# An antibody Fv against Lachnospiraceae HPr

The target is the phosphorylation-site HPr component of a Lachnospiraceae phosphotransferase system (PTS), possibly a single domain of the protein. The site spans helices, neighbouring strands and their loops.

Target sequence: MKFRIKLMSAKDAEEFVRIASSYDYDIDLKSGIAYLDAKSLLGVISCGVKREMEVICQDADKTFFNRVKKFAIA

Starting Fv: VH: QVQLVQSGAEVKKPGASVKVSCKASGYTFPNHPIHWVRQAPGQGLEWMGYILIDLDYTKYAQNFQDRVTMTRDTSISTAYMELSRLRSDDTAVYYCARDNLEPPLSNILDYWGQGTTVTVSS VL: DIVMSQSPSSLSASVGDRVTITCKSSQSSSSSGGRPDYLAWYQQKPGKSPKLLIYWASTLESGVPDRFSGSGSGTDFTLTISSLQPEDFATYYCQQLRDDFTFGQGTKLEIK

In silico complex, binder last:
């Protein structure tokens, strides 16, 4: 499953990472050529704030997407 | 050439505070986080926290959360770690380390300072 | 918190020996999206700061001799020294760089 997000602040990044960390499956972010661990706050804050990123995960029942959709971009 | 140079050894009494400096050179200081790691005599490495230099954002290890403060002064390319309410088990060597965020090398501690010995005794 | 367990805590070996040190993470770092495992290995000699050897589980840092290699994924990682040299006697640490940046307890490699 893939969808796009944009985190506008360190606070947004903290919330996104906290939600992502509650899931057992891997959640990856692609920002340009860089891959980030959605569960790693340092990477997400340092490289992912104010950037469009693609979320890559196995969210079959869309529970993760529904919790982070406020960060999703159209 | 990347270099991190730390302040000199400190001897402190229990209850005091210590502030260790880490001066960076050879790279663009705001582009890379600084981590702090300590090592008690004969023991392993213990991660204390990091500071994102450009954002002035800090994250501390849980057992240091209420006693550690990490700061920086970008005008002199220097990071600081202050540990308060010192006790004898805070006796350790304190290291700063650079987190290399250049793509694709995110999340590696590639250059370390020489270490600062802090001794806490009565 | 992610706990990193190294094995063995110490070992004795001779110059020329092949040595294997293992590191086990309490949480998997596997990725289905192509992201590397954020695991590093460090060498520390007495009185010196740690030196980065390997990052992303298996990538050698620039200037590190190719007798060092890293392998593994997920929870189980290995540092191998294919033919020990006199300068390789040191303490080795693994570190996970996903969250809270915890280190293994270290493996002291001594001369037999």

Every structure and binding effect described here is predicted by computation, not measured. Binder residues carry H: (heavy) or L: (light), target residues have no prefix, and numbering is sequential along each chain. Each variant is built on and compared with the baseline, the best design so far.

## The Leu42 helix and the Tyr35 strand

Q: Does the H:P30T, H:L52V, L:D99T variant retain less affinity than the starting baseline?

A: No, it is predicted to hold more, and becomes the baseline. H:Leu52 rests against Leu42 and Ile45, whereas the shorter valine meets Ile45 and Ser46, perhaps fitting the helix better. Position H:30 stays off the target and L:99 only grazes Lys39, but no mutation is isolated.

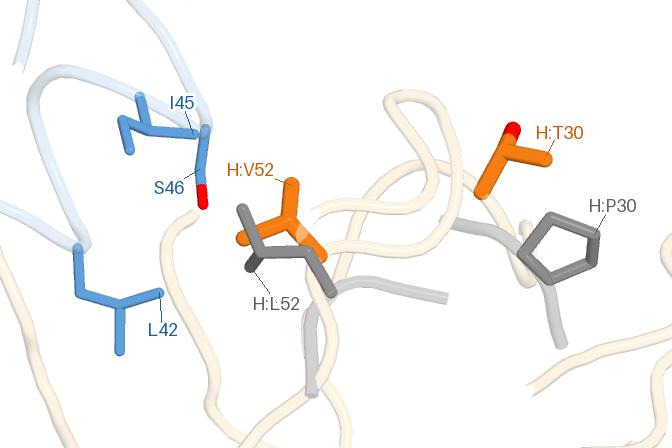
H:L52V and H:P30T with Leu42, Ile45 and Ser46, showing old side chains in gray, new ones in orange and target residues in blue. Only one of the repeated predictions is pictured each time, with dashes for its possible hydrogen bonds; the description keeps to bonds found in a majority of the models.

Q: Does H:P33A hurt or help binding?

A: Neither, by prediction, so the baseline stays. Alanine keeps little of proline's packing against Leu42, suggesting that this contact is dispensable here.

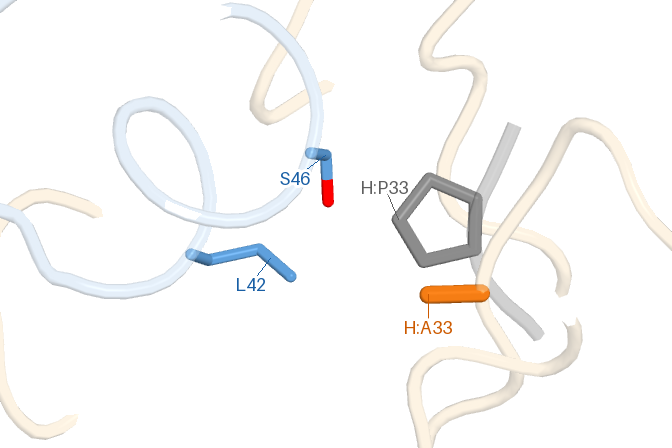
H:P33A with target Leu42 and Ser46.

Q: What does L:P36Y do to affinity?

A: It raises predicted affinity and is carried forward. Tyrosine lies against Asp37, where proline makes no lasting contact. L:Arg35 stops packing there, while hydrogen bonds form from L:Tyr38 to Asp37 and from L:Ser32 to the Asp24 backbone, so the benefit may involve the wider loop.

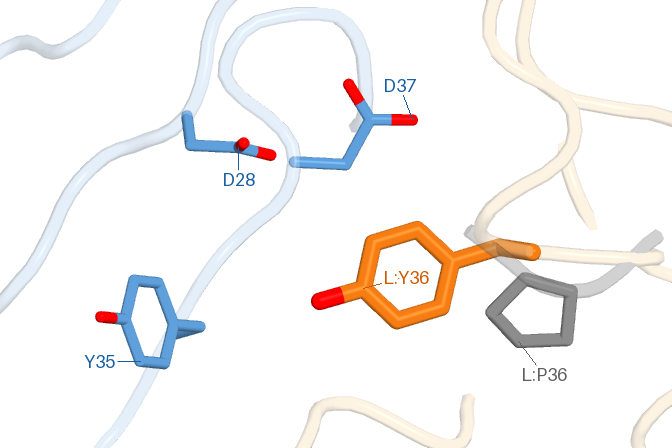
L:P36Y with target Asp28, Tyr35 and Asp37.

Q: Does the H:L101G, H:S106T, L:G34L variant retain less affinity than the baseline?

A: No, its computed affinity is higher, and all three mutations are kept. H:Thr106 reaches Gly43, which serine does not, and L:Leu34 gains packing against Tyr35. The pose shifts, bringing H:Pro103 against Leu36 and Cys47 and breaking the L:Arg35 salt bridge to Asp28. Glycine at H:101 may make room, though credit cannot be divided.

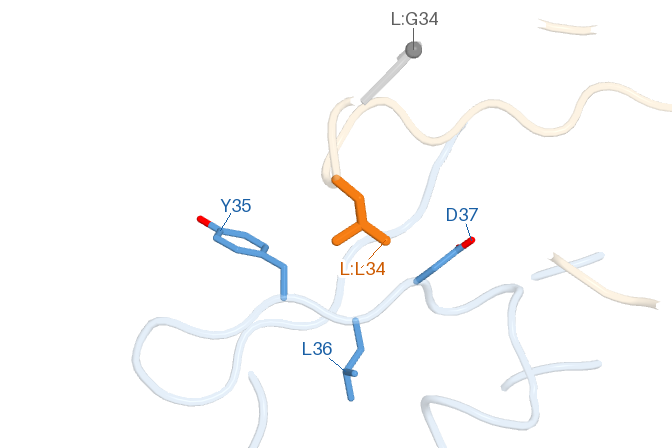
L:G34L with target Tyr35, Leu36 and Asp37, the old binder laid onto the new pose.

## CDR-H3 and the surrounding loops

Q: Do H:P33A, H:N107I and L:L34G together hurt or help binding?

A: They hurt predicted binding and are dropped. Isoleucine still meets Leu42 but cannot make asparagine's hydrogen bond to Ser40. Glycine gives up Tyr35, and alanine only brushes Leu42. Since H:P33A alone is neutral on an earlier baseline, the other mutations are likelier causes.

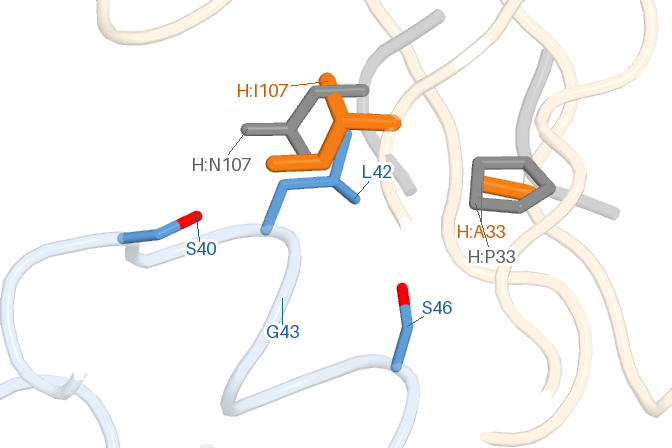
H:N107I and H:P33A with target Ser40, Leu42, Gly43 and Ser46.

Q: What do H:P33A, H:T106V and L:D100G do to affinity?

A: They sharply reduce predicted affinity, so the baseline stands. Alanine keeps Leu42, valine covers Leu42 as well as Gly43, and L:100 stays off the target. H:Val52 loses Ser46 and L:Arg98 loses its backbone hydrogen bond to Ser40, but the contacts hardly explain so large a drop.

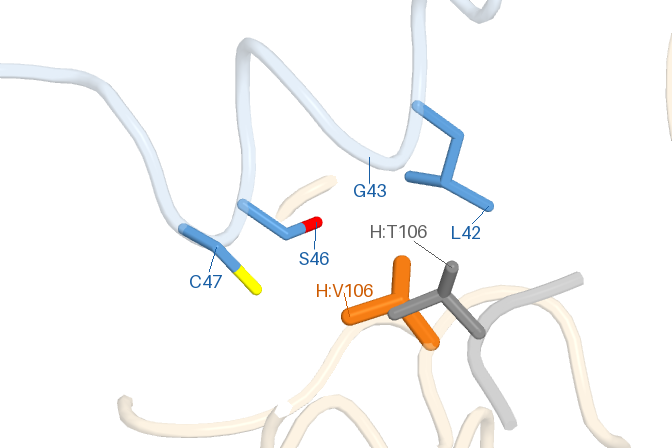
H:T106V with target Leu42, Gly43, Ser46 and Cys47.

Q: Does the H:P103G, L:L34H, L:Y38F variant retain less affinity than the baseline?

A: Yes, far less by prediction, and it is set aside. Glycine surrenders most of proline's packing against Ala34, Leu36 and Cys47, and may loosen the loop. Histidine loses leucine's contact with Tyr35, while phenylalanine lies against Asp37 as tyrosine does.

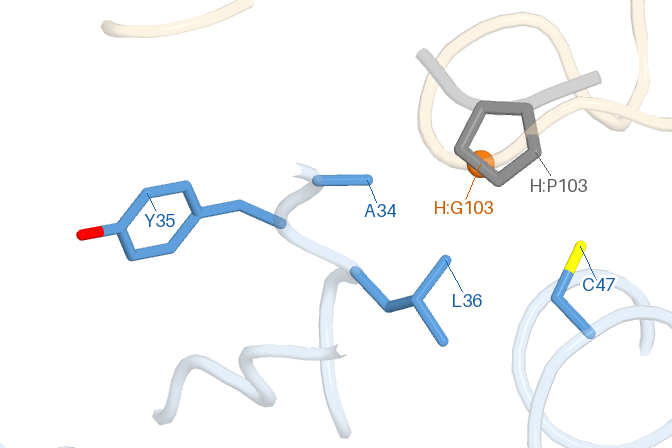
H:P103G with target Ala34, Tyr35, Leu36 and Cys47.

Q: Do H:P33A, H:T106S and L:S58D hurt or help binding?

A: They hurt modelled binding and are not kept. Serine lacks threonine's methyl group and loses Gly43, a plausible cost because glycine leaves the helix surface open for close packing. Alanine withdraws somewhat from Leu42, and L:58 remains outside the interface.

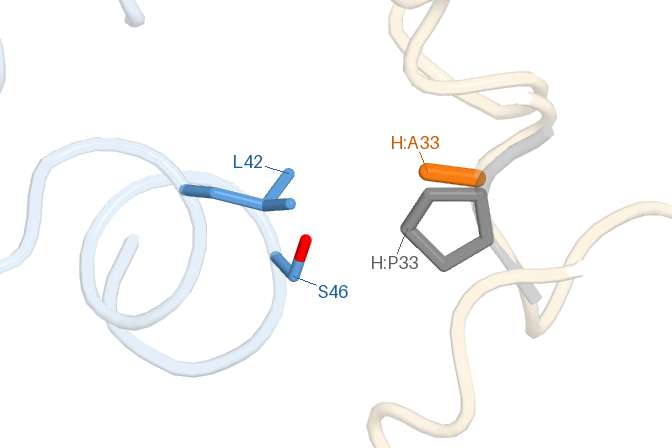
H:P33A with target Leu42 and Ser46.

Q: What do H:P103F and H:N107D do to affinity?

A: They greatly reduce computed affinity, and the baseline stays. Phenylalanine keeps proline's partners and adds Ser31, Tyr35 and Arg51, while L:Leu34 loses Tyr35. Aspartate preserves the Ser40 hydrogen bond but puts a charge against Leu42. Crowding or charge burial may outweigh the added contact.

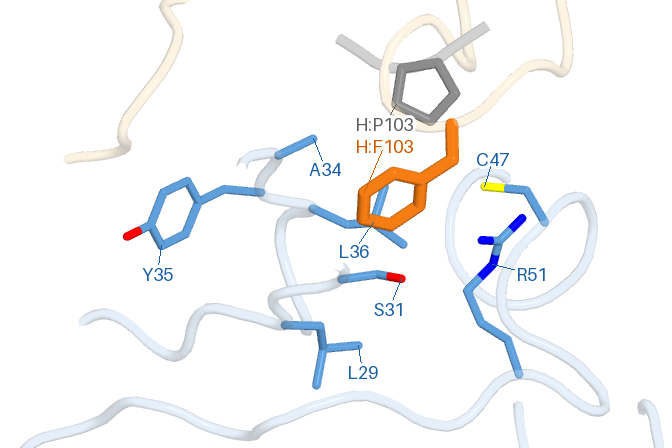
H:P103F with target residues including Ala34, Tyr35, Leu36 and Cys47.

## The light-chain loops and CDR-H2

Q: Does the L:S58D variant retain less affinity than the baseline?

A: No, it is predicted to retain about the same, and is not adopted. Neither side chain engages the target. With H:P33A also neutral earlier, H:T106S becomes the likeliest cause of the loss when those three are combined.

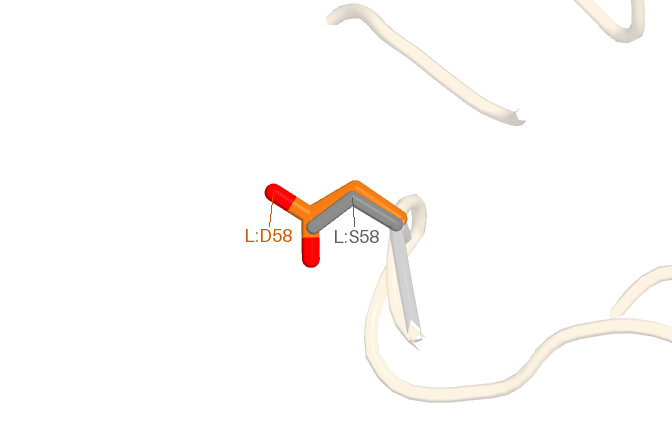
L:S58D, with no target residue near enough to draw.

Q: Do H:P33L and L:S32F hurt or help binding?

A: They hurt predicted binding badly and are dropped. Phenylalanine forfeits serine's hydrogen bonds to Asp26. Leucine adds Ser46 to its Leu42 contact, but H:Val52 loses Ile45 and Ser46, suggesting that the extra bulk displaces a neighbour.

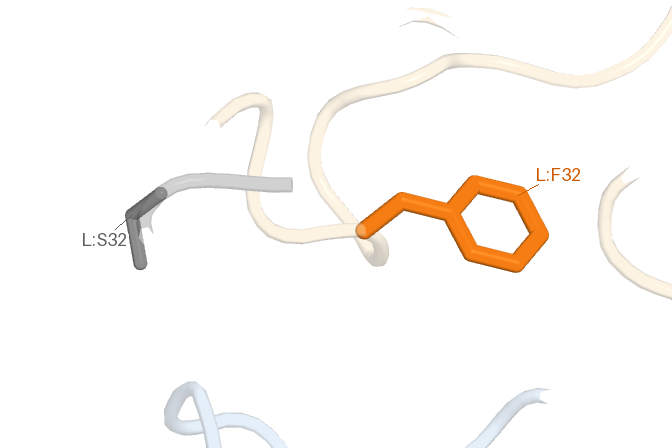
L:S32F, the old binder laid onto the new pose, with no target residue near enough to draw.

Q: What do H:Y57H, H:T106Q and L:S32N do to affinity?

A: They reduce expected affinity, leaving the baseline in place. Histidine preserves tyrosine's contacts with Ala10, Glu14 and Ile45, and asparagine keeps the bonds to Asp26. The longer glutamine only skims Gly43 and nearby residues, so losing threonine's compact fit is a plausible cause.

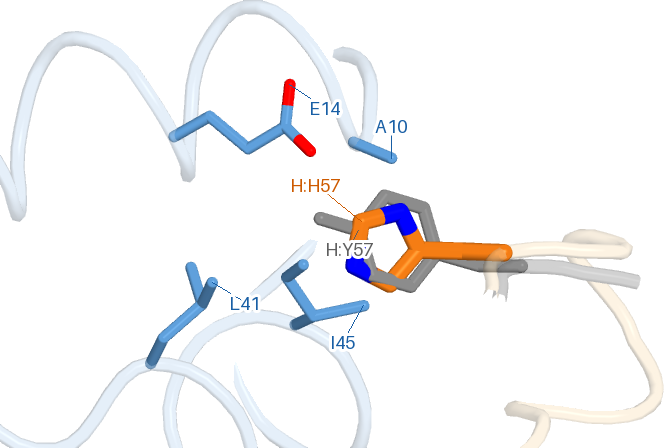
H:Y57H with target Ala10, Glu14, Leu41 and Ile45.

Q: Does the H:T106S, H:I108V, L:L34G variant retain less affinity than the baseline?

A: Yes, it is computed to retain less, and is discarded. Serine lets go of Gly43 and glycine of Tyr35, while H:108 has no stable partner either way. Both packing losses echo earlier variants, and either could matter.

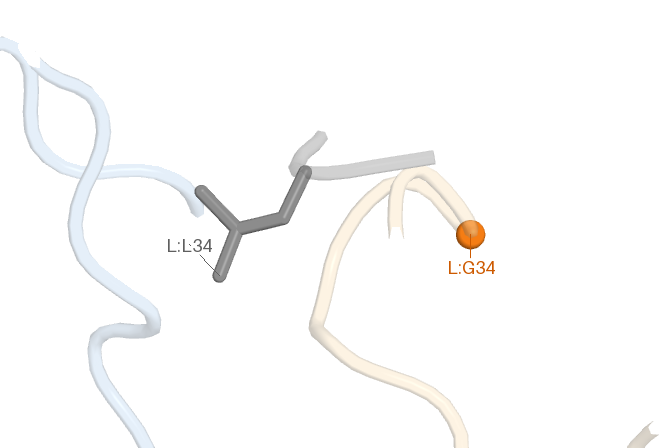
L:L34G, the old binder laid onto the new pose, with no target residue near enough to draw.

Q: Do H:V52L, H:G101I and L:R98Y hurt or help binding?

A: They severely hurt predicted binding and are not kept. Tyrosine hydrogen-bonds to Asp37 but cannot replace arginine's salt bridges to Asp26 and Asp37. Leucine adds Leu42 and isoleucine meets Ser46, yet H:Pro103 leaves Leu36 and Cys47. Lost charge pairing and added bulk may both contribute.

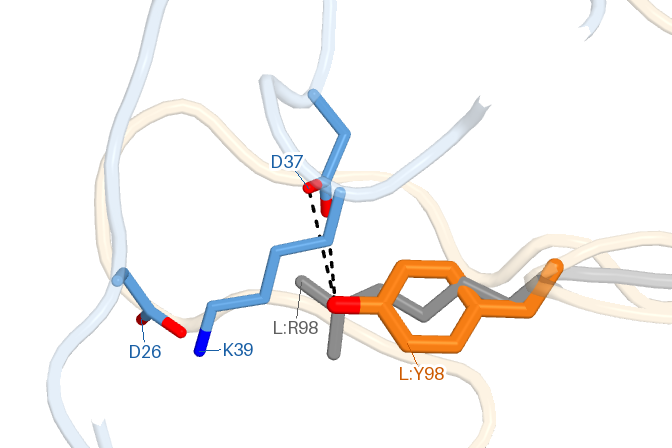
L:R98Y with target Asp26, Asp37 and Lys39.

Q: What do H:Y50D, L:S32G and L:G33D do to affinity?

A: They reduce predicted affinity steeply, and the baseline stands. The variant cannot be placed reliably, so its contacts are unknown. In the baseline, H:Tyr50 covers Leu42, L:Ser32 bonds to Asp26, and L:Gly33 lies near Asp26 and Asp28. New negative charges probably suit neither the nonpolar patch nor the acidic one.

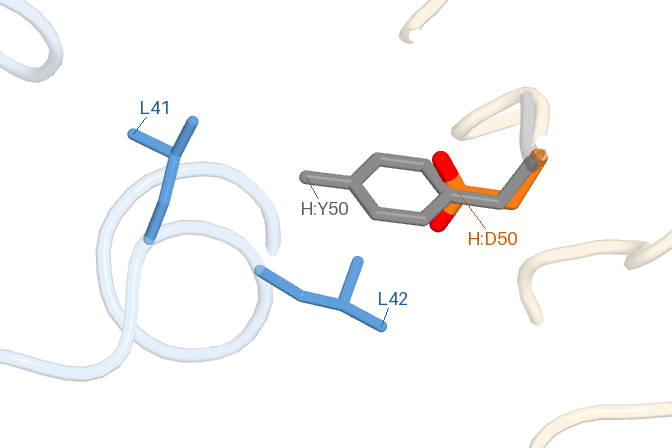
H:Y50D with target Leu41 and Leu42, the variant laid onto the earlier design's pose.

## CDR-L1 and the acidic edge

Q: Does the L:S29L, L:T99D variant retain less affinity than the baseline?

A: No, it is predicted to hold more, and becomes the baseline. Position L:29 stays off the target, and L:99 loses its faint touch on Lys39. L:Ser32 moves its hydrogen bonds from Asp26 to Asp37 and the Ile27 backbone, and L:Arg98 loses its Asp26 salt bridge. These contacts leave the gain unexplained.

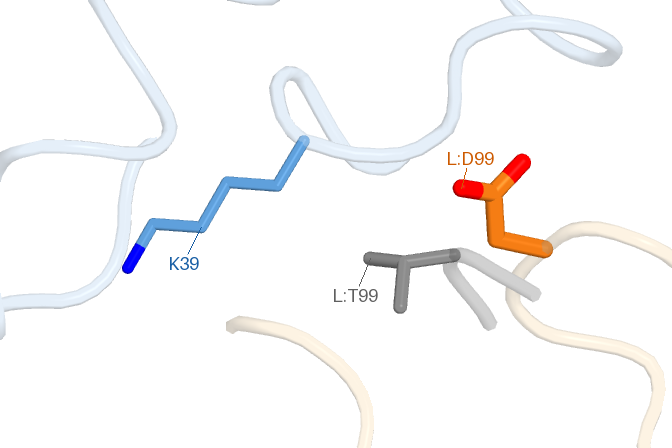
L:T99D with target Lys39.

Q: Do H:N107D, L:S32V and L:R35Q hurt or help binding?

A: They greatly hurt modelled binding and are dropped. The Fv adopts a different pose: H:Asp107 pairs with Lys50 instead of meeting Ser40 and Leu42, and L:Val32 sits at Glu14. Position L:35 stays unengaged. Altering the hydrogen-bonding side chains may destabilize the original arrangement.

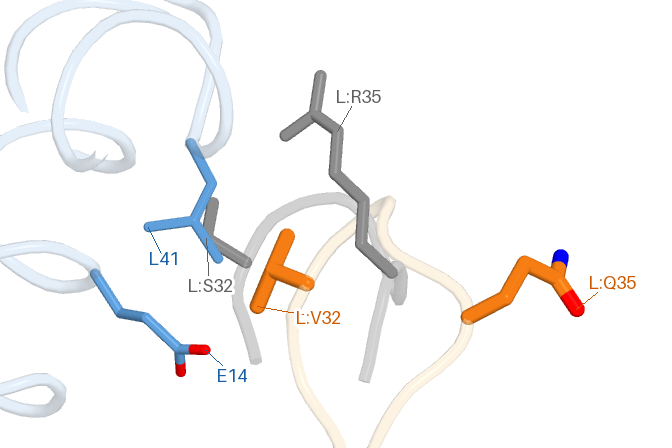
L:S32V and L:R35Q with target Glu14 and Leu41, the old binder laid onto the new pose.

Q: What do H:P33A, H:Y57H and L:Y38H do to affinity?

A: They sharply reduce computed affinity and are not adopted. H:His57 lacks tyrosine's Ala10 contact and Glu14 hydrogen bond this time, and alanine loses Ser46 and most contact with Leu42. L:His38 still bonds to Asp37, so the losses along the helices may be adding up.

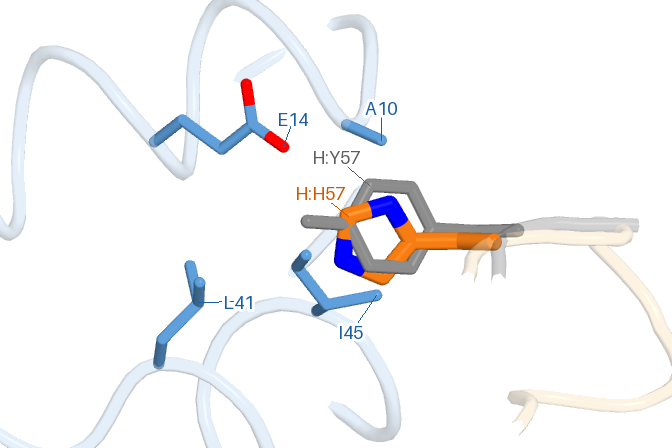
H:Y57H with target Ala10, Glu14, Leu41 and Ile45.

## What this target wants from a binder

The best design overall is the L:S29L, L:T99D variant, predicted to bind far better than the start, with a confidently modelled interface. It differs from the start by H:P30T, H:L52V, H:L101G, H:S106T, L:S29L, L:G34L and L:P36Y.

Final Fv: VH: QVQLVQSGAEVKKPGASVKVSCKASGYTFTNHPIHWVRQAPGQGLEWMGYIVIDLDYTKYAQNFQDRVTMTRDTSISTAYMELSRLRSDDTAVYYCARDNGEPPLTNILDYWGQGTTVTVSS VL: DIVMSQSPSSLSASVGDRVTITCKSSQSLSSSGLRYDYLAWYQQKPGKSPKLLIYWASTLESGVPDRFSGSGSGTDFTLTISSLQPEDFATYYCQQLRDDFTFGQGTKLEIK

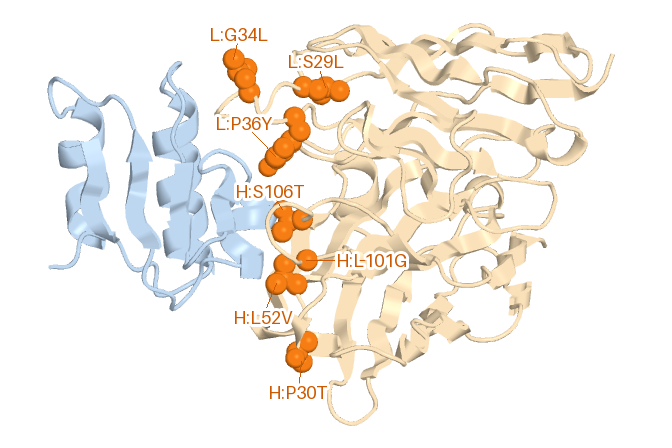
The whole final complex, target pale blue and binder pale orange, with side chains that differ from the start as orange spheres.

Because most mutations come in groups, single-position preferences are inferences. The predictions favor close nonpolar packing along the helix: H:Pro33, H:Tyr50 and L:Phe101 on Leu42, H:Val52 and H:Leu55 on Ile45, and H:Tyr57 reaching across to Glu14. In CDR-H3 they favor glycine at H:101, proline at H:103 against Leu36 and Cys47, threonine at H:106 over Gly43, and neutral asparagine at H:107 bonding to Ser40.

At the acidic edge, they favor hydrogen-bonding residues such as L:Ser32 and L:Tyr38. They also favor L:Leu34, L:Tyr36 and L:Arg98, although these are not among the final design's main contacts.

The changes to avoid, by prediction, are new negative charges beside Leu42 or the Asp26 and Asp28 pair, extra bulk at H:33, H:101 or H:103, nonpolar replacements for L:Ser32, and trimming H:Pro103, H:Thr106 or L:Leu34.